# Editing a minibinder against a DUF1877 family protein

The surface this binder covers, on a DUF1877 family protein from Promicromonosporaceae, includes a helix bearing leucines and acidic side chains, several loops, and the end of the last strand. The binder has 65 residues and lays two helices across this site.

Target sequence: MGMIHCEYARLAADDFDKARTDLTWALEHIDELAGEWTQVDLPAKEARYFSIGTVWGPLHTVLRVHGGMPVDPVHGGAALASTGGITPARYLGPEDVEKAAAFLVGTSFDILAPLAVADHVCDEDVCPDPAEHAAETDAALLAEAYGELAAFYGAAAEAGDAVVLMLN

Starting binder: SPFISPMKLQLALLKLAEAIIKEIKEEDEDFSDEDEKELYNIFLPIINRIVLDYIYINYYGKTPQ

This is the structural model for those sequences.
């Protein structure tokens, strides 16, 4: 029994344009970024690839309960080189990355922390089978993941990058 | 851990689809650029489904609806 990881890659504008029209190239490029990331221990604000690991489910639930997100920074966006539906890879263009960053940086985890209590996080309508992990997830682990996600998106937004979001 | 990451699986399947299309183009002079795009667009959702099923089976032990 395992959890799906959610992982993120920053793409500069030229790379993003190519990725939207050539899925094979996009995945080869992202695989290279992932390989580089495993070899160098960079903080989230400096990395071009980032894994939020298994806490993405509980974190996603807390953010959806809070609401007010202009875009979904955890696993939202549009399907990468596809006609929609649920896909393993999605993207946020640079304007949406700016909105995601503004939301994450501007919304303190202190506001979100009360929503990490079991009753709100474990609602079956928002917490599918892996959602039991929301009730098991330490608020400190959620706070750390949130801070890292905010730092990653903040750096991406400052650079004008797009972000690819992947189930991996 | 799964034997292959979902992203690497998706990449391998895309490369297989592209190789199949290349073989058809080499054997069928009437296979147009429009036919190629159509066939690629048939492969994409199939590949996507295989990868999503792979994720679900390896992480949850079941196939999604």
């Amino acid at each position: 029994m395992g959890m799906i990881h959610c992982e993120y890659a920053r793409l500069a504008a030229d790379d993003f344009d190519k990725a939207r029209t050539d899925l094979t190239w996009a995945l080869e490029h992202i695989d290279e970024l992932a390989g580089e990331w495993t070899q160098v221990d960079l903080p989230a604000k400096e990395a071009r690839y980032f894994s939020i690991g298994t806490v993405w489910g509980p974190l996603h639930t807390v953010l959806r309960v809070h609401g007010g997100m202009p875009v979904d920074p955890v696993h939202g966006g549009a399907a990468l080189a596809s006609t929609g539906g649920i896909t393993p890879a999605r993207y946020l263009g640079p304007e949406d990355v700016e909105k995601a960053a503004a939301f994450l940086v501007g919304t303190s985890f202190d506001i979100l922390a009360p929503l990490a209590v079991a009753d709100h996080v474990c609602d079956e309508d928002v917490c599918p089978d892996p959602a039991e992990h929301a009730a098991e997830t330490d608020a400190a682990l959620l706070a750390e993941a949130y801070g890292e996600l905010a730092a990653f998106y903040g750096a991406a937004a400052e650079a004008g990058d797009a972000v690819v979001l992947m189930l991996n | 851990s799964p034997f292959i990451s979902p992203m690497k699986l998706q990449l391998a399947l895309l490369k297989l689809a592209e190789a199949i299309i290349k073989e058809i183009k080499e054997e069928d002079e009437d296979f147009s650029d429009e036919d190629e795009k159509e066939l690629y667009n048939i492969f994409l959702p199939i590949i996507n489904r295989i990868v999503l099923d792979y994720i679900y089976i390896n992480y949850y032990g079941k196939t999604p609806q």

All structures and binding outcomes here are computer predictions, not measurements. Each mutant is made from the best design so far, called the current lead, and compared with it. Edited residues always belong to the binder.

## The target helix and the ends of the site

What does Leu14His do, given that Leu14 in binder helix 1 rests against target Leu23?

Result: Computed binding goes down sharply, and the binder has no reliable placement. A polar imidazole is probably a poor partner for the target's leucine.

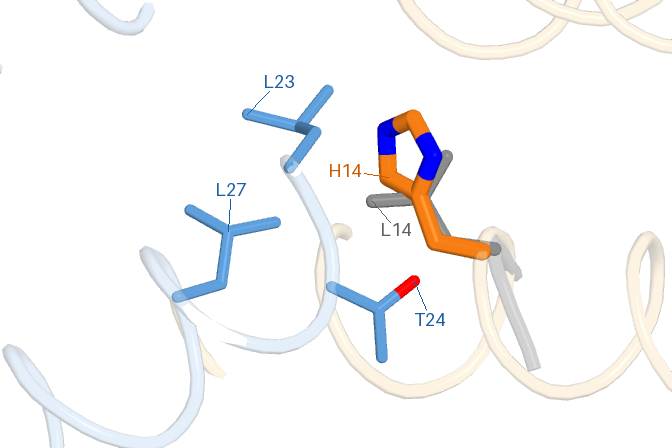
Leu14His near target Leu23, Thr24 and Leu27, with the old side chain gray, the new one orange and the target's residues blue. Each close-up shows one of several predicted models, with close polar atoms joined by dashes; the text goes by what most predictions agree on, which may be fewer bonds.

Lys15 in helix 1 touches target Thr24 and forms a salt bridge with target Glu28. How does Lys15Val fare?

Result: The calculation favors this mutant, which becomes the current lead. Valine only grazes target Thr24. Binder Leu52 gains target Thr87, and binder Ile55 gains target Pro88 and Leu167, while some contacts with target Met3 and Ile4 go. Better seating of helix 2 may outweigh the lost salt bridge.

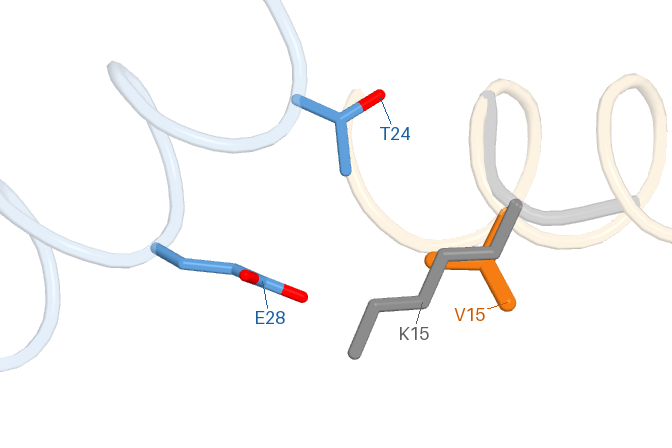
Lys15Val beside target Thr24 and Glu28.

What follows from Tyr59Arg, where the helix 2 tyrosine lies against target Ile4 and Trp56?

Result: The edit is predicted to be very harmful, leaving no dependable binding mode. These nonpolar partners likely suit an aromatic ring better than a charged group.

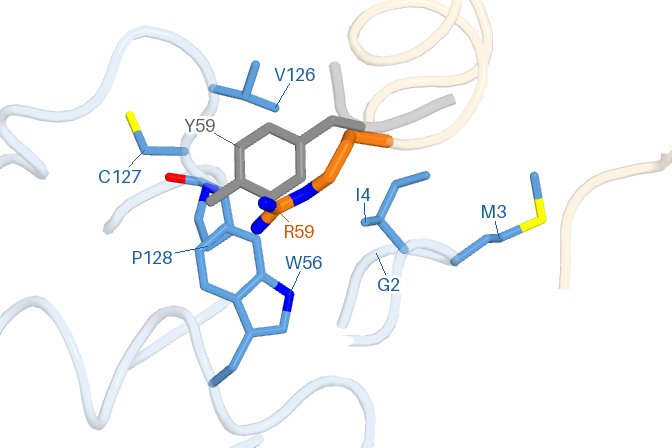
Tyr59Arg with target Met3, Ile4, Trp56 and Val126.

Ser5, in the binder's opening loop, hydrogen-bonds to target Asn168. What is the effect of Ser5Ala?

Result: It is expected to reduce affinity. Alanine keeps only a faint contact with target Asn168, and losing the hydroxyl may be the cost.

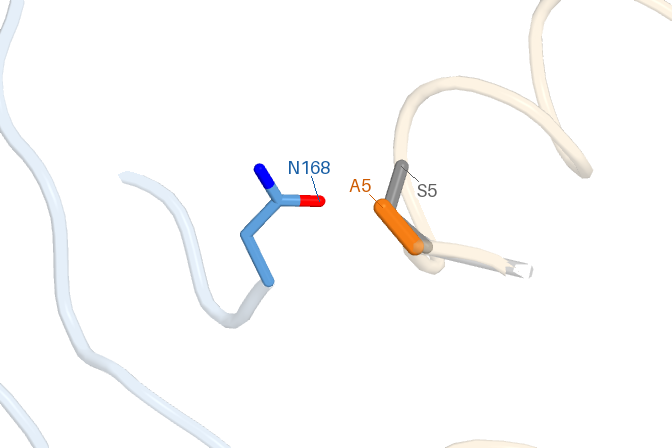
Ser5Ala next to target Asn168.

Leu11 in helix 1 nestles against target Thr24, Leu27 and Glu28. What happens with Leu11Arg?

Result: The calculation strongly disfavors it. The binder adopts a different position, where arginine meets target Trp37 and Ser51 and forms a salt bridge with target Glu7. The original niche probably cannot accommodate a long, charged side chain.

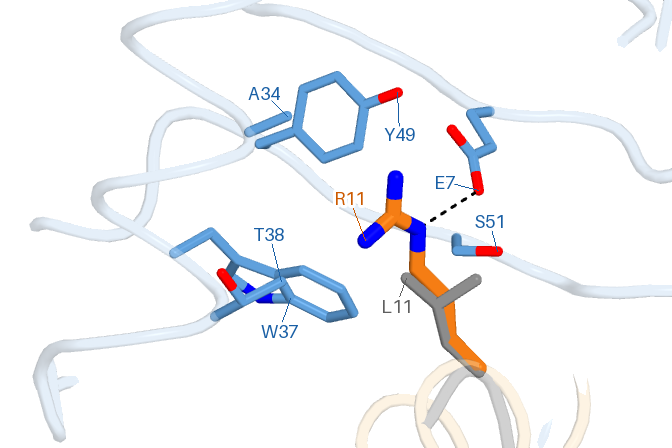
Leu11Arg near target Glu7, Trp37 and Ser51, with the old binder laid onto the new pose.

How does Leu11Val fare at that same contact with the target helix?

Result: Computed binding falls steeply, and no placement is convincing. Valine is nonpolar but shorter and less suited to helices, so leucine's reach and shape appear to matter too.

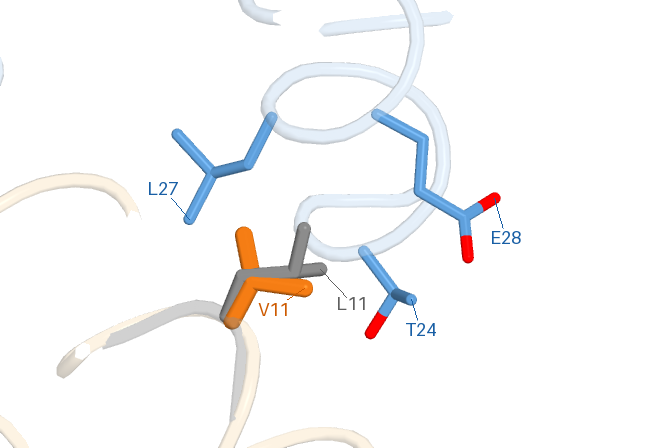
Leu11Val laid onto the earlier design's pose, with target Thr24, Leu27 and Glu28.

## Around target Pro88 and the neighboring loops

Gln10 in helix 1 touches target Leu27. What does Gln10Tyr bring?

Result: Computed binding goes up, and this mutant is now the current lead. Tyrosine spans target Leu23, Leu27 and Pro88. Binder Met7 trades target Ile30 and Asp31 for Pro88, Met166 and Asn168, while binder Ile55 leaves target Pro88. The broad ring plausibly fills a nonpolar gap between the target's helix and loop.

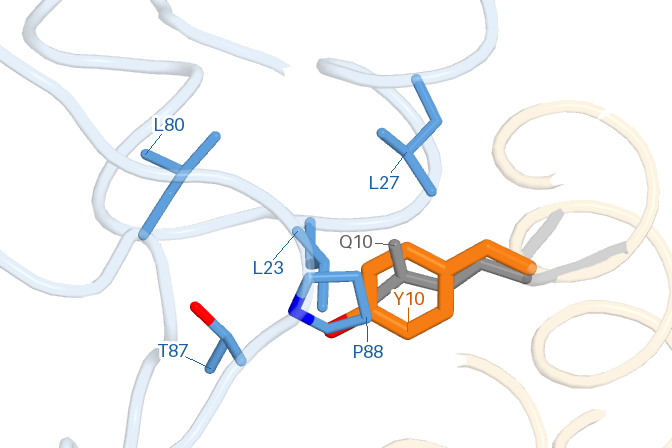
Gln10Tyr among target Leu23, Leu27 and Pro88.

Asn48 in helix 2 sits on target Thr87 and Pro88. What does Asn48Asp change?

Result: The edit is predicted to be harmful. Aspartate keeps target Thr87 but loses Pro88. Since its size matches asparagine's, the likely cause is its charge or the missing hydrogen-bond donor.

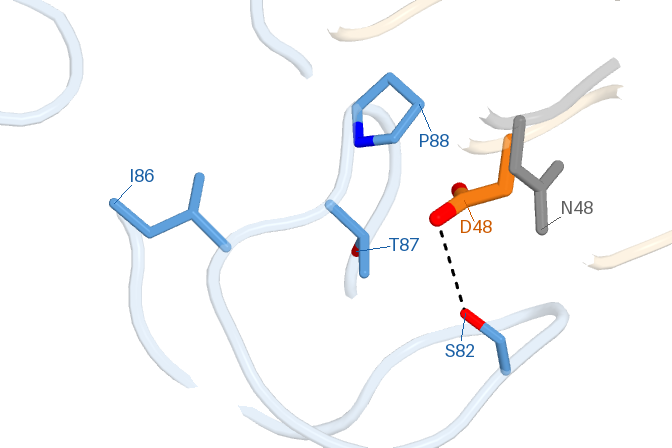
Asn48Asp by target Ile86, Thr87 and Pro88.

What about Asn48Asp + Tyr59Arg + Thr63Phe? Asn48 touches target Thr87 and Pro88, Tyr59 now contacts target Ile4 and Val126 through Pro128, with a hydrogen bond to that loop's backbone, and Thr63 has no regular partner.

Result: A large loss of affinity is expected. Asp48 retains only target Thr87, Arg59 lies on target Met3 and Ile4, and Phe63 stays free. The first two edits are each disfavored alone and probably account for the drop.

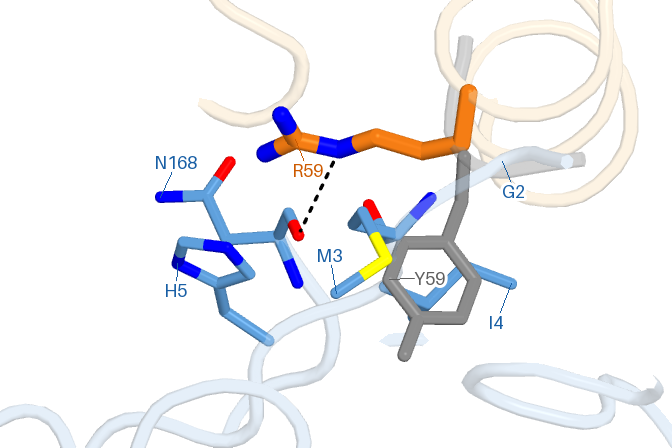
Tyr59Arg near target Met3, Ile4 and Asn168, with the old binder laid onto the new pose.

Tyr60 in helix 2 lies along a target loop, hydrogen-bonding to its backbone from Glu124 to Cys127. What does Tyr60Phe do?

Result: It is predicted to be harmless but brings no gain, so tyrosine stays. Phenylalanine makes no lasting target contact, suggesting that the tyrosine's loop contacts contribute little.

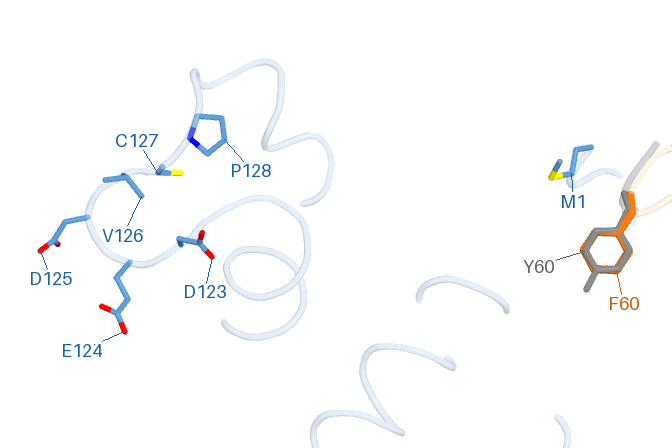
Tyr60Phe with target Glu124, Asp125, Val126 and Cys127.

## The target's chain ends and helical face

How does Pro6Lys + Tyr10His + Asn58Gln fare? Pro6 rests on target Asn168, Tyr10 covers target Leu23, Leu27 and Pro88, and Asn58 brushes target Met3 and Ile4.

Result: This mutant is heavily disfavored by the calculation and cannot be placed with confidence. A smaller, more polar ring at position 10 could be responsible, but no edit is tested alone.

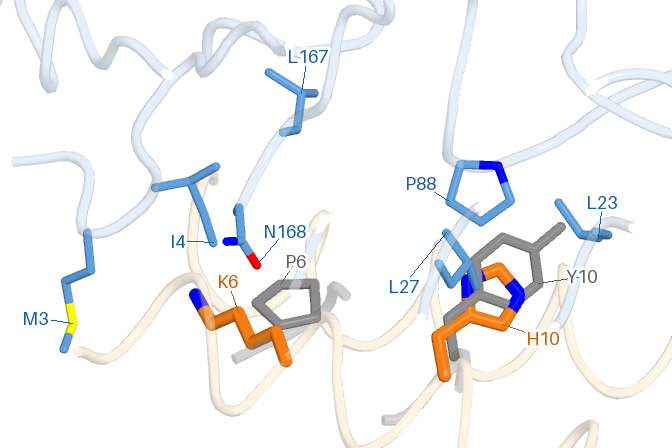
Tyr10His and Pro6Lys laid onto the earlier design's pose, near target Leu23, Leu27, Pro88 and Asn168.

What comes of Phe3Tyr + Ser5Thr + Thr63Phe? Of these binder loop residues, only Ser5 has a regular contact, its hydrogen bond to target Asn168.

Result: The combination is expected to enhance affinity, and all three edits enter the current lead. Tyr3 skims target Met3, Thr5 skims target Asn168, and Phe63 finds no steady partner. These contacts do not explain the gain, and no single edit can be credited. The serine's hydrogen bond appears dispensable in this setting.

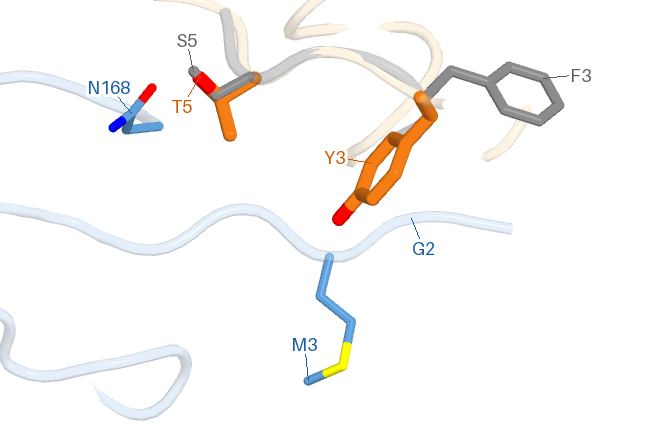
Ser5Thr and Phe3Tyr with target Gly2, Met3 and Asn168.

What is the effect of Met7Leu + Tyr40Ile + Tyr59Val? Met7 touches target Pro88, Met166 and Asn168, Tyr40 just reaches target Leu23, and Tyr59 leans on target Ile4 and Trp56.

Result: Computed binding drops a long way. Leu7 keeps target Met166 and its backbone hydrogen bond to target Asn168, but exchanges Pro88 for target Leu27, Ile30 and Asp31. Ile40 has no steady contact, and Val59 loses target Trp56. Weaker packing at position 7 or 59 may contribute, though the effects cannot be separated.

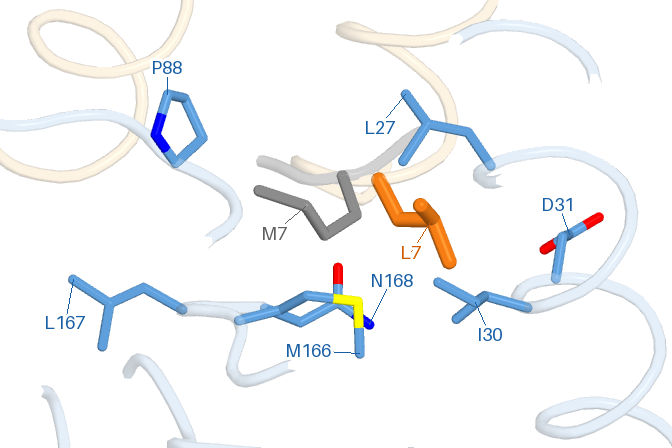
Met7Leu among target Leu27, Asp31, Pro88 and Met166.

Lys8 in helix 1 forms a salt bridge with target Asp31. How does Lys8Arg compare?

Result: Computed binding is essentially level, and the current lead keeps lysine. Arginine makes the same bridge, so either positive side chain seems to serve.

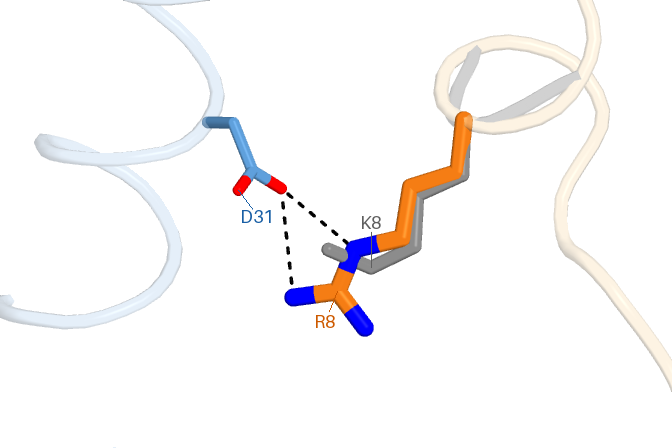
Lys8Arg opposite target Asp31.

What happens with Leu14Met + Glu18Asp + Tyr40Ile? Leu14 contacts target Leu23 and Leu27, Glu18 hydrogen-bonds to target Thr24 near the like-charged target Asp22, and Tyr40 grazes target Leu23.

Result: The set is predicted to be very harmful, with no trustworthy bound arrangement. Reshaping position 14 or shortening position 18 might loosen the hold on the target helix, but the cause is unresolved.

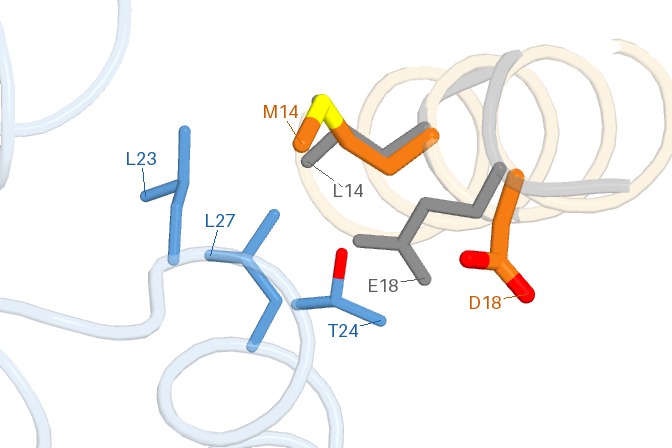
Leu14Met and Glu18Asp laid onto the earlier design's pose, with target Leu23, Thr24 and Leu27.

## Binder helix 2 and the tail

Asn48 now touches only target Pro88. What does Asn48Asp do in this background?

Result: It is expected to reduce affinity greatly. Aspartate again sits on target Thr87 without Pro88, consistent with a negative charge fitting this loop poorly.

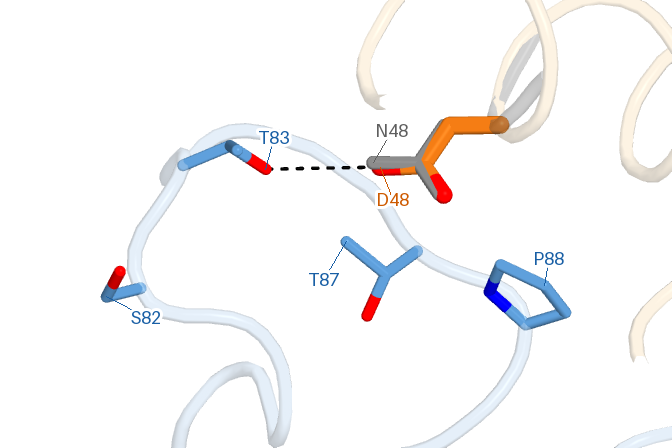
Asn48Asp near target Ser82, Thr87 and Pro88.

Lys37 in helix 2 has no regular target partner. What follows from Lys37Glu?

Result: The calculation is indifferent, and the edit is not kept. Glutamate also stays clear of the target, which likely explains why the charge reversal is tolerated.

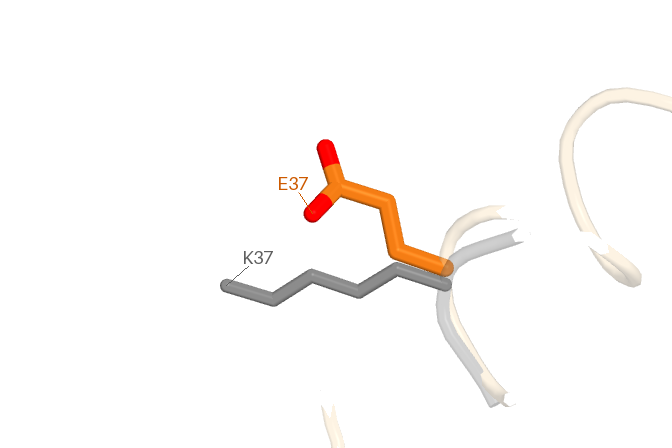
Lys37Glu, with no target residue close enough to be drawn.

Lys62, in the binder's tail, makes no persistent target contact. How does Lys62Glu fare?

Result: Predicted affinity hardly moves, and the current lead stands. Glu62 remains unengaged. Binder Leu44 gains target Thr83 and binder Tyr60 hydrogen-bonds to the backbone of target Val126, apparently to little effect.

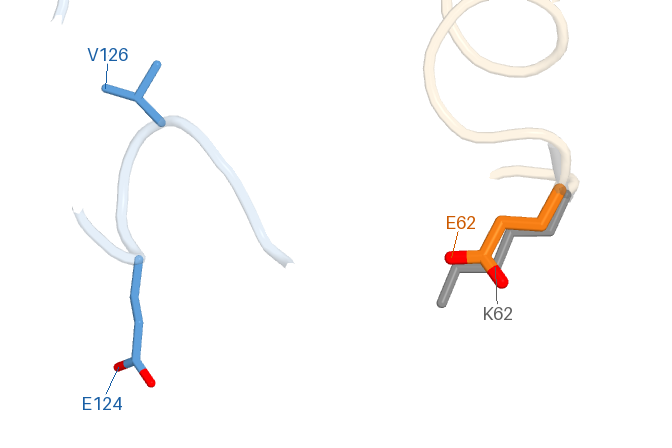
Lys62Glu with target Glu124 and Val126.

## What this target wants from a binder

The best design carries Phe3Tyr + Ser5Thr + Gln10Tyr + Lys15Val + Thr63Phe. Its computed binding is far above that of the start, and its interface is modelled with confidence.

Final binder: SPYITPMKLYLALLVLAEAIIKEIKEEDEDFSDEDEKELYNIFLPIINRIVLDYIYINYYGKFPQ

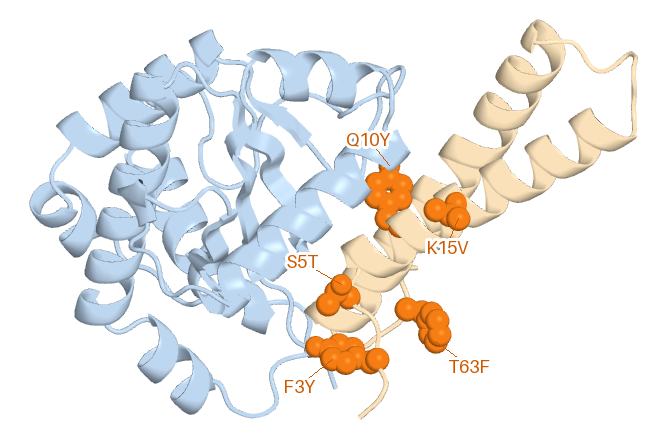
The final complex, with the target pale blue, the binder pale orange and the side chains that differ from the start as orange spheres.

On binder helix 1, the predictions favor well-fitted, largely nonpolar side chains: leucines at 11 and 14 against the target helix, tyrosine at 10 linking target Leu23 and Leu27 to Pro88, and Met7 reaching target Pro88 and Met166. At the edges, lysine or arginine at binder position 8 pairs with target Asp31, and binder Glu18 hydrogen-bonds to target Thr24. At binder position 15, valine is preferred to a salt-bridging lysine.

On helix 2, they favor neutral asparagine at 48 beside target Pro88, and tyrosine at 59 against target Ile4 and Trp56. Binder Val51, Leu52 and Ile55 supply nonpolar packing in between, though no mutant tests them.

The predictions argue against histidine at binder position 14, arginine or valine at 11, aspartate at 48, arginine at 59 and alanine at 5. Charge reversals away from the interface make little computed difference.